Antibody Fv design against a Bacillota 8-oxo-dGTP diphosphatase

Target, 8-oxo-dGTP diphosphatase: MTQVVAALIWNKTRLMICQRPKNKARGLLWEFVGGKVEPGETKPQALIRECREELAITVCVGEQFMETTHSYPDMTIHLTLFSCTIKEGTPKLLEHNDLRWITPEEITGFSFCPADQPILKRIMEENKK

Starting Fv: VH: QVQLQESGPGLVKPSETLSLTCTVSGFSISDDEWHWVRQAPGKGLEWLGVILGIELTNYNTPFTSRLTISVDTSKNQFSLKLSSVTAADTAVYYCARSDGSAFDHWGQGTLVTVSS VL: EIVLTQSPDFQSVTPKEKVTITCRASQSVGAGLHWYQQKPDQSPKLLIKHEDELLSGIPSRFSGSGSGTDFTLTINSLEAEDAATYYCQQGRSMPRTFGQGTKLEIK

Heavy- and light-chain residues carry the prefixes H: and L:, and target residues have no prefix. Numbering is sequential along each chain. Nothing here is measured: all structures and effects on binding come from structure prediction.

The starting Fv spans two parts of the target. On one side, CDR-H2 lies against the helical residues T108, K121 and M124, while H:E33, L:R96 and the backbone of H:G100 hydrogen-bond to S111 in an adjoining loop. On the other, the light chain covers L28 and forms salt bridges with K22 and D98. This design is the first lead.

1. The H:E33→Q/L:E53→D/L:M94→R variant is predicted to bind much less strongly than the current lead. In the lead, H:E33 hydrogen-bonds to S111, L:E53 pairs with K22, and L:M94 rests on G109. The mutations neutralize one acid, shorten another and put a positive charge against the target loop. The variant has no reliable pose, and any of the three could be responsible.

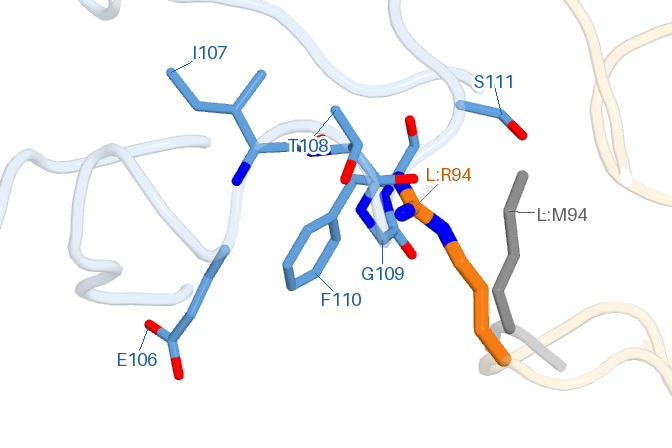
L:M94→R is overlaid on the earlier pose near T108, G109 and S111, with the old side chain gray, the new one orange and the target blue. Only one of the repeated predictions is pictured each time, with dashes for its possible hydrogen bonds; the text counts only contacts that most of the models share.

2. H:N58→Q/H:G100→D/L:R96→K seems, in the model, to hurt binding badly. H:N58 normally hydrogen-bonds to the T108 backbone, and the other two residues bond to S111. Glutamine and lysine preserve polarity and charge, but hydrogen bonds also depend on reach and direction. Disturbing three together may explain why the model cannot place this variant with confidence.

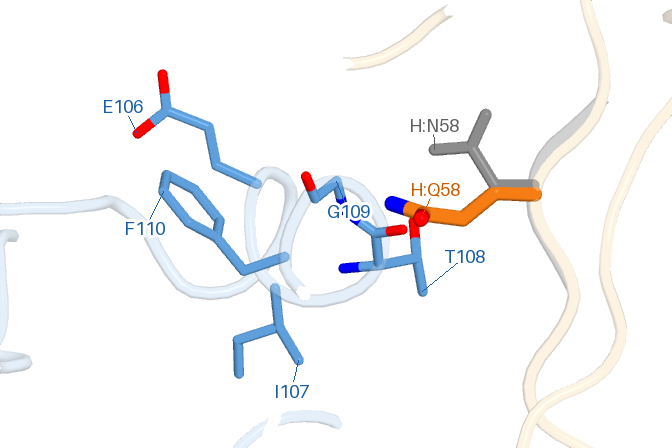
H:N58→Q is overlaid on the earlier pose beside T108, G109 and F110.

3. Modeling suggests that with H:D31→S/H:T57→P the Fv loses affinity. Both original residues are peripheral: H:D31 grazes H70 and P114, and H:T57 grazes T108. Such light contacts do not explain the loss, and the new pose is uncertain. Proline might distort the backbone between H:L56 and H:N58, which both engage the target.

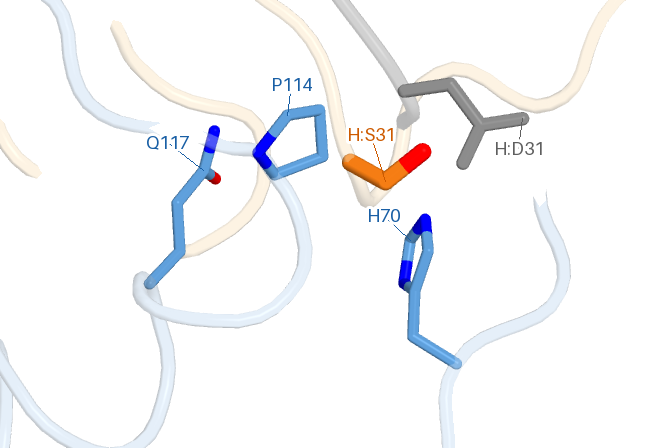
H:D31→S is shown with H70, P114 and Q117.

4. The H:L56→V/L:R92→N variant is expected to bind far more weakly than the current lead. H:L56 lies against M124, which a shorter valine may struggle to reach. L:R92 forms a salt bridge with D98 while sitting near the like-charged R100, so asparagine would remove the attraction along with any repulsion. No dependable pose emerges to show which change matters.

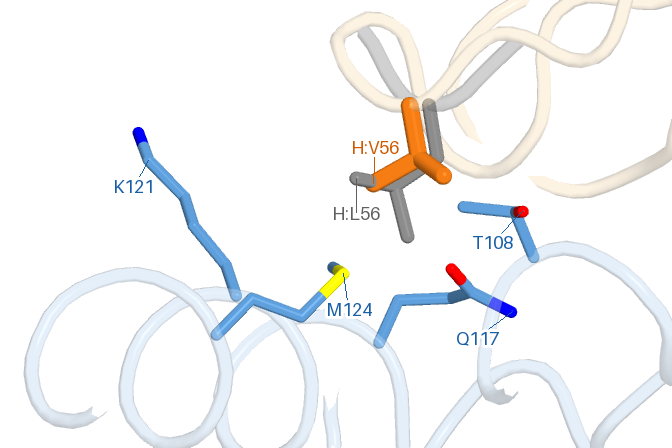
H:L56→V is shown with T108, K121 and M124.

5. H:E55→D/H:G100→N appears to do heavy damage to predicted binding. In the lead, H:E55 lies along K121 and pairs with its charge, while the H:G100 backbone bonds to S111. Aspartate shortens the acid's reach, and asparagine adds a side chain that CDR-H3 must accommodate. The variant's placement is unresolved, as is the cause.

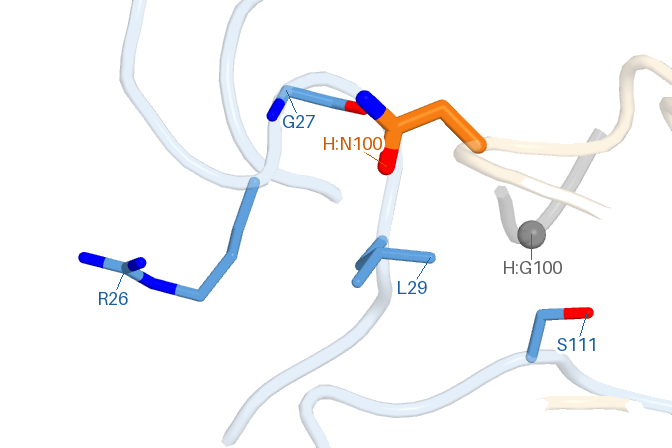
H:G100→N is overlaid on the earlier pose near R26, L29 and S111.

6. Modeling suggests that with H:G53→P/H:L56→M/L:S93→I the Fv gains affinity. H:P53 settles against Q117, which glycine only brushed, and neighboring H:I54 now meets Q117 too. H:M56 keeps the M124 contact, and L:I93 reaches F110 where serine had no consistent partner. The added nonpolar contact plausibly outweighs the loss of the salt bridge from H:E55 to K121. All three mutations enter the lead.

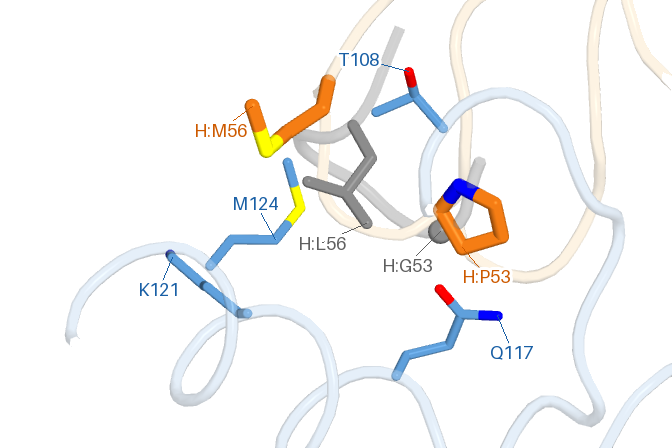
H:L56→M and H:G53→P are shown with Q117, K121 and M124.

7. The H:E33→D/L:R92→G variant is predicted to bind much more weakly than the current lead. Aspartate keeps the charge of H:E33 but may fall short of S111, and glycine cannot replace the salt bridge from L:R92 to D98. The model finds no convincing pose. As in round 4, the arginine is lost alongside another change, so its own share is unknown.

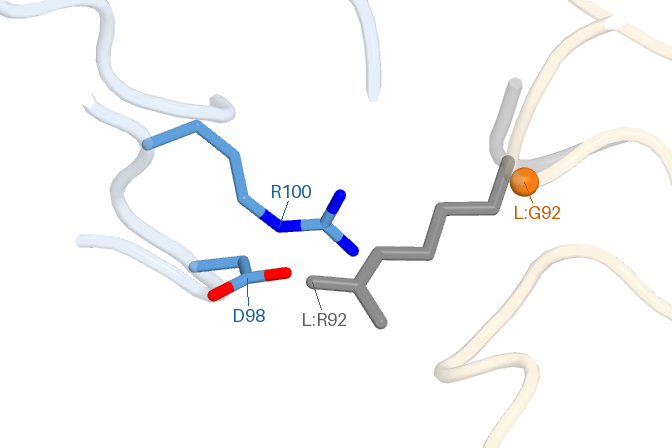
L:R92→G is shown with D98 and R100.

8. H:I54→L/H:N58→D/H:G100→S seems to hurt computed binding severely. In the lead, H:I54 contacts Q117, H:N58 bonds to both the backbone and side chain of T108, and H:G100 bonds to S111. Aspartate has the shape of asparagine but lacks its amide donor, which could undo the T108 pairing. With three mutations and no trustworthy pose, that remains an inference.

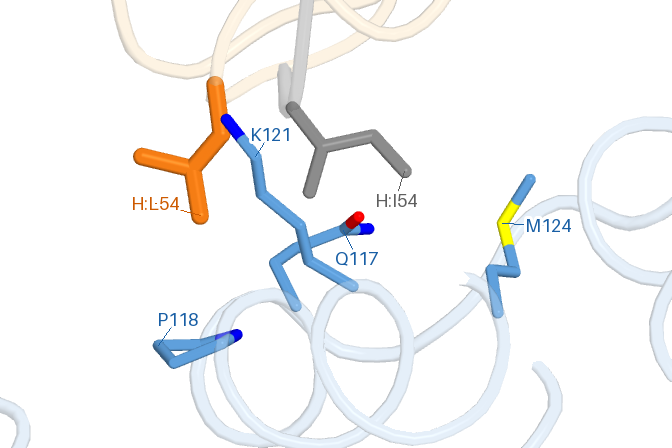
H:I54→L is shown with Q117, P118 and K121.

9. Modeling suggests that with H:I54→T/L:R92→V/L:M94→R the Fv loses a great deal of affinity. Threonine offers Q117 less nonpolar surface, and valine cannot pair with D98. In the lead, L:M94 both covers G109 and makes a main-chain hydrogen bond with it, a close fit that may suit a charged arginine poorly. The variant cannot be positioned reliably.

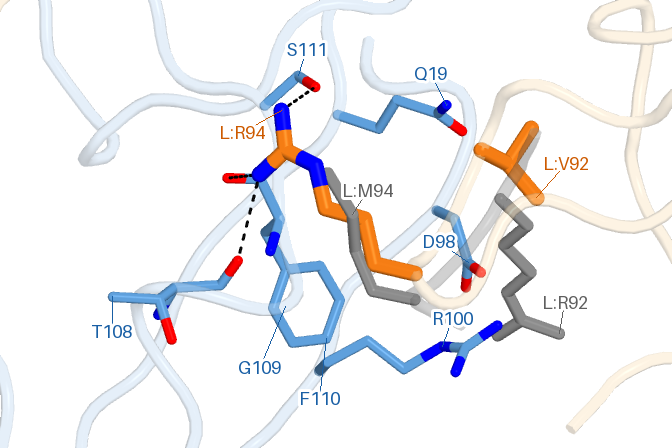
L:M94→R and L:R92→V are shown with D98, R100, G109 and F110.

10. The H:L52→F/H:S101→N variant is predicted to bind more strongly than the current lead. H:F52 keeps the T108 contact with a broader, flatter side chain. H:N101 hydrogen-bonds to the G27 backbone, whereas serine made no lasting contact. Either change may compensate for two losses: the contact of L:A31 with L28, and the salt bridge from L:E53 to K22. Both mutations are carried forward.

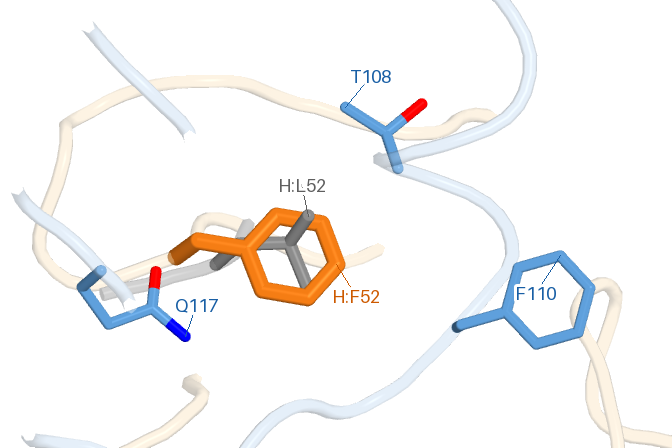
H:L52→F is shown with T108, F110 and Q117.

11. L:A31→L/L:G32→V seems to help binding in the model. In CDR-L1, L:L31 keeps alanine's contact with K22 and adds L28, while L:V32 presses on L28, which glycine hardly reached. Better cover of this target leucine is the likely benefit. H:N101 loses its G27 bond and H:E33 sits less snugly on S111, but the pair joins the lead.

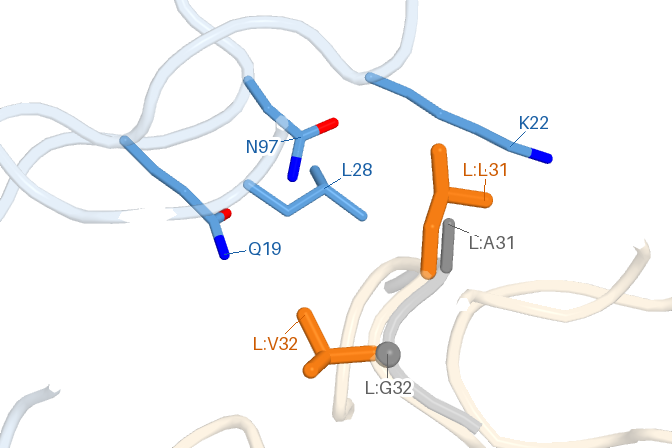
L:A31→L and L:G32→V are shown with Q19, K22, L28 and N97.

12. Modeling suggests that with H:F52→I/H:G100→A/H:N101→G affinity falls sharply. H:I52 contacts Q117 in place of T108, and H:A100 trades the backbone bond to S111 for contact with L29. H:G101 only skims S111, giving up asparagine's faint contacts with L28 and L29. H:E33 regains its close fit on S111, but apparently this cannot offset the losses.

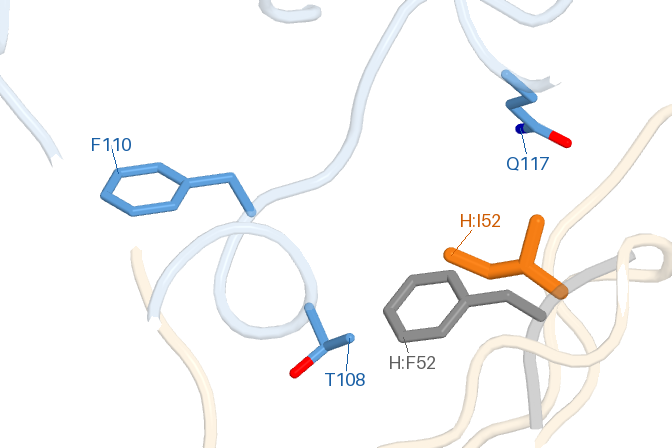
H:F52→I is shown with T108, F110 and Q117.

13. The H:F52→Y/H:T57→S/H:N58→D variant is expected to bind far less strongly than the current lead. All three original residues face T108, though H:T57 scarcely meets it. Tyrosine adds a hydroxyl that needs room and a polar partner, and aspartate again removes the amide donor. No firm pose results, but the echo of round 8 casts suspicion on H:N58→D.

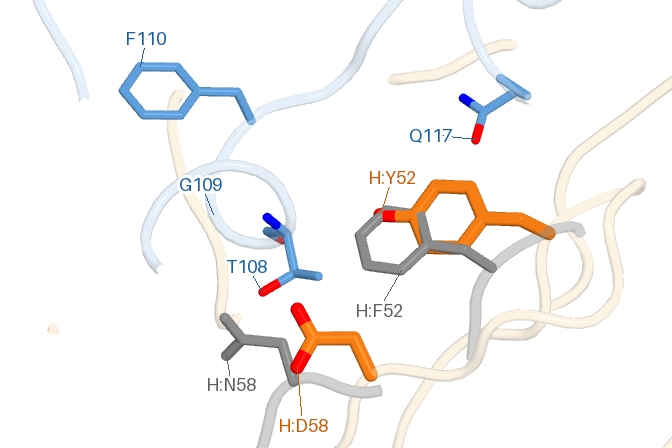
H:F52→Y and H:N58→D are shown with T108, G109 and F110.

14. L:E51→D/L:R96→N appears to hurt predicted binding greatly. In the lead, L:E51 forms a salt bridge with K22 and L:R96 hydrogen-bonds to S111. Neither shorter replacement holds a steady contact with the target, which suggests that charge or polarity is of little use here without reach. Closer packing of H:E33 on S111 does not rescue the variant.

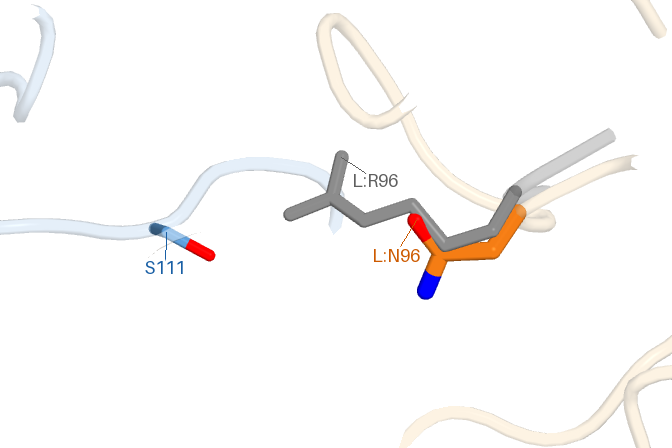
L:R96→N is shown with S111.

15. Modeling suggests that with H:F52→T/L:R96→D the Fv suffers a large loss of affinity. Threonine offers T108 much less surface than the phenyl ring does. Aspartate replaces a long, positive hydrogen-bond donor to S111 with a short, negative acceptor. Both contacts are probably compromised, although the pose is too uncertain to show it.

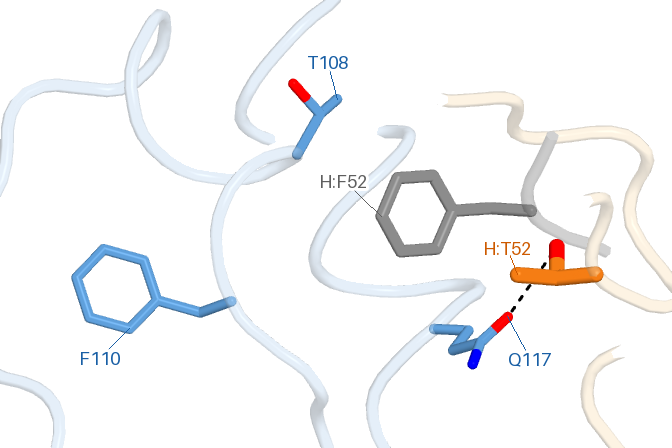
H:F52→T is shown with T108, F110 and Q117.

16. The H:N101→V/L:R96→K variant is predicted to bind far more weakly than the current lead. H:V101, like the asparagine it replaces, makes only glancing contacts. L:K96 stays near S111 but loses the hydrogen bond, and added packing of L:H50 on K22 does not compensate. Since lysine keeps the charge, the result points toward a need for arginine's guanidinium group.

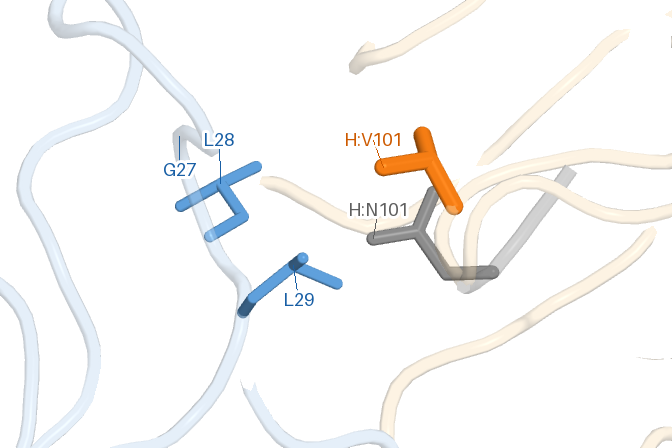
H:N101→V is shown with G27, L28 and L29.

17. H:I54→V/H:G100→E seems to help computed binding. H:V54 retains isoleucine's contacts with Q117 and K121. H:E100 gives up the backbone bond to S111, but it lies against R26 and L29 and hydrogen-bonds to the R26 backbone. Glutamate may be long enough to engage this loop in a way that the shorter replacements cannot. Elsewhere, H:E33 fits closely on S111 again and H:M56 gains contact with T108. Both mutations are kept.

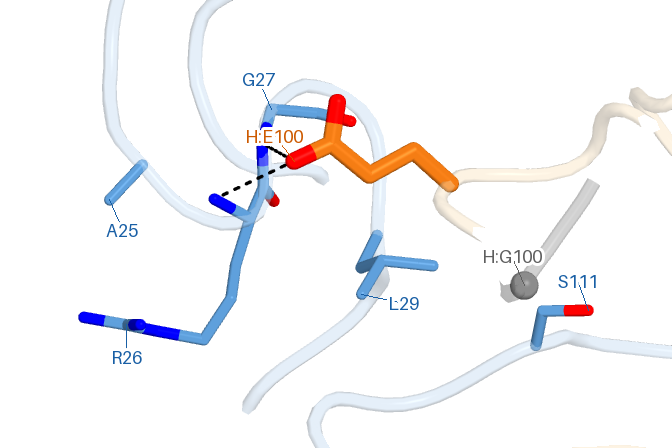
H:G100→E is shown with R26, G27, L29 and S111.

The best design combines rounds 6, 10, 11 and 17. It has a confidently modeled interface and is predicted to bind far better than the start. Its sequence is: VH: QVQLQESGPGLVKPSETLSLTCTVSGFSISDDEWHWVRQAPGKGLEWLGVIFPVEMTNYNTPFTSRLTISVDTSKNQFSLKLSSVTAADTAVYYCARSDENAFDHWGQGTLVTVSS VL: EIVLTQSPDFQSVTPKEKVTITCRASQSVGLVLHWYQQKPDQSPKLLIKHEDELLSGIPSRFSGSGSGTDFTLTINSLEAEDAATYYCQQGRIMPRTFGQGTKLEIK

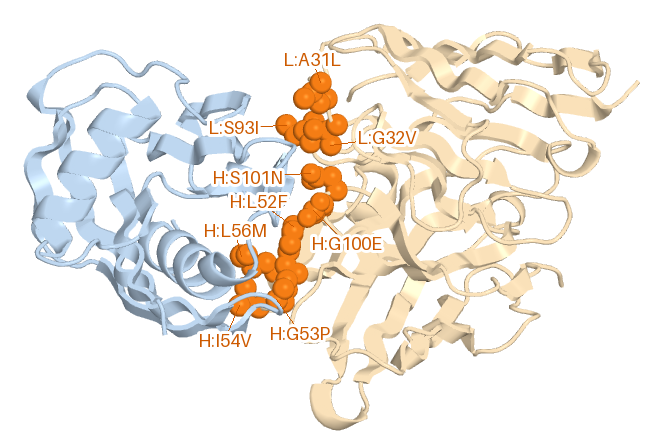
The final complex is shown with the target pale blue, the Fv pale orange and the side chains that differ from the start as orange spheres.

The predictions favor a binder that holds the stretch from T108 to S111 with well-placed hydrogen bonds. That means a long acid at H:33 and arginine at L:96 for S111, and the asparagine amide at H:58 for T108. Around these, they favor nonpolar cover: phenylalanine at H:52 on T108, methionine at L:94 on G109 and isoleucine at L:93 on F110, with H:P53, H:V54 and H:M56 along Q117, K121 and M124.

Across the site, they favor aliphatic side chains at L:31 and L:32 over K22 and L28, CDR-L2 acids within reach of K22, arginine at L:92 for D98, and glutamate at H:100 against R26 and L29. The salt bridges from H:E55 and L:E53 appear expendable when other contacts improve.

The predictions disfavor shortening or neutralizing H:E33, replacing H:N58, L:R92 or L:R96 even conservatively, putting arginine at L:94, and using β-branched residues at H:52. Alanine, serine, aspartate and asparagine at H:100 also occur only in variants predicted to bind more weakly. Every round changes several residues, so these preferences are inferred from combinations.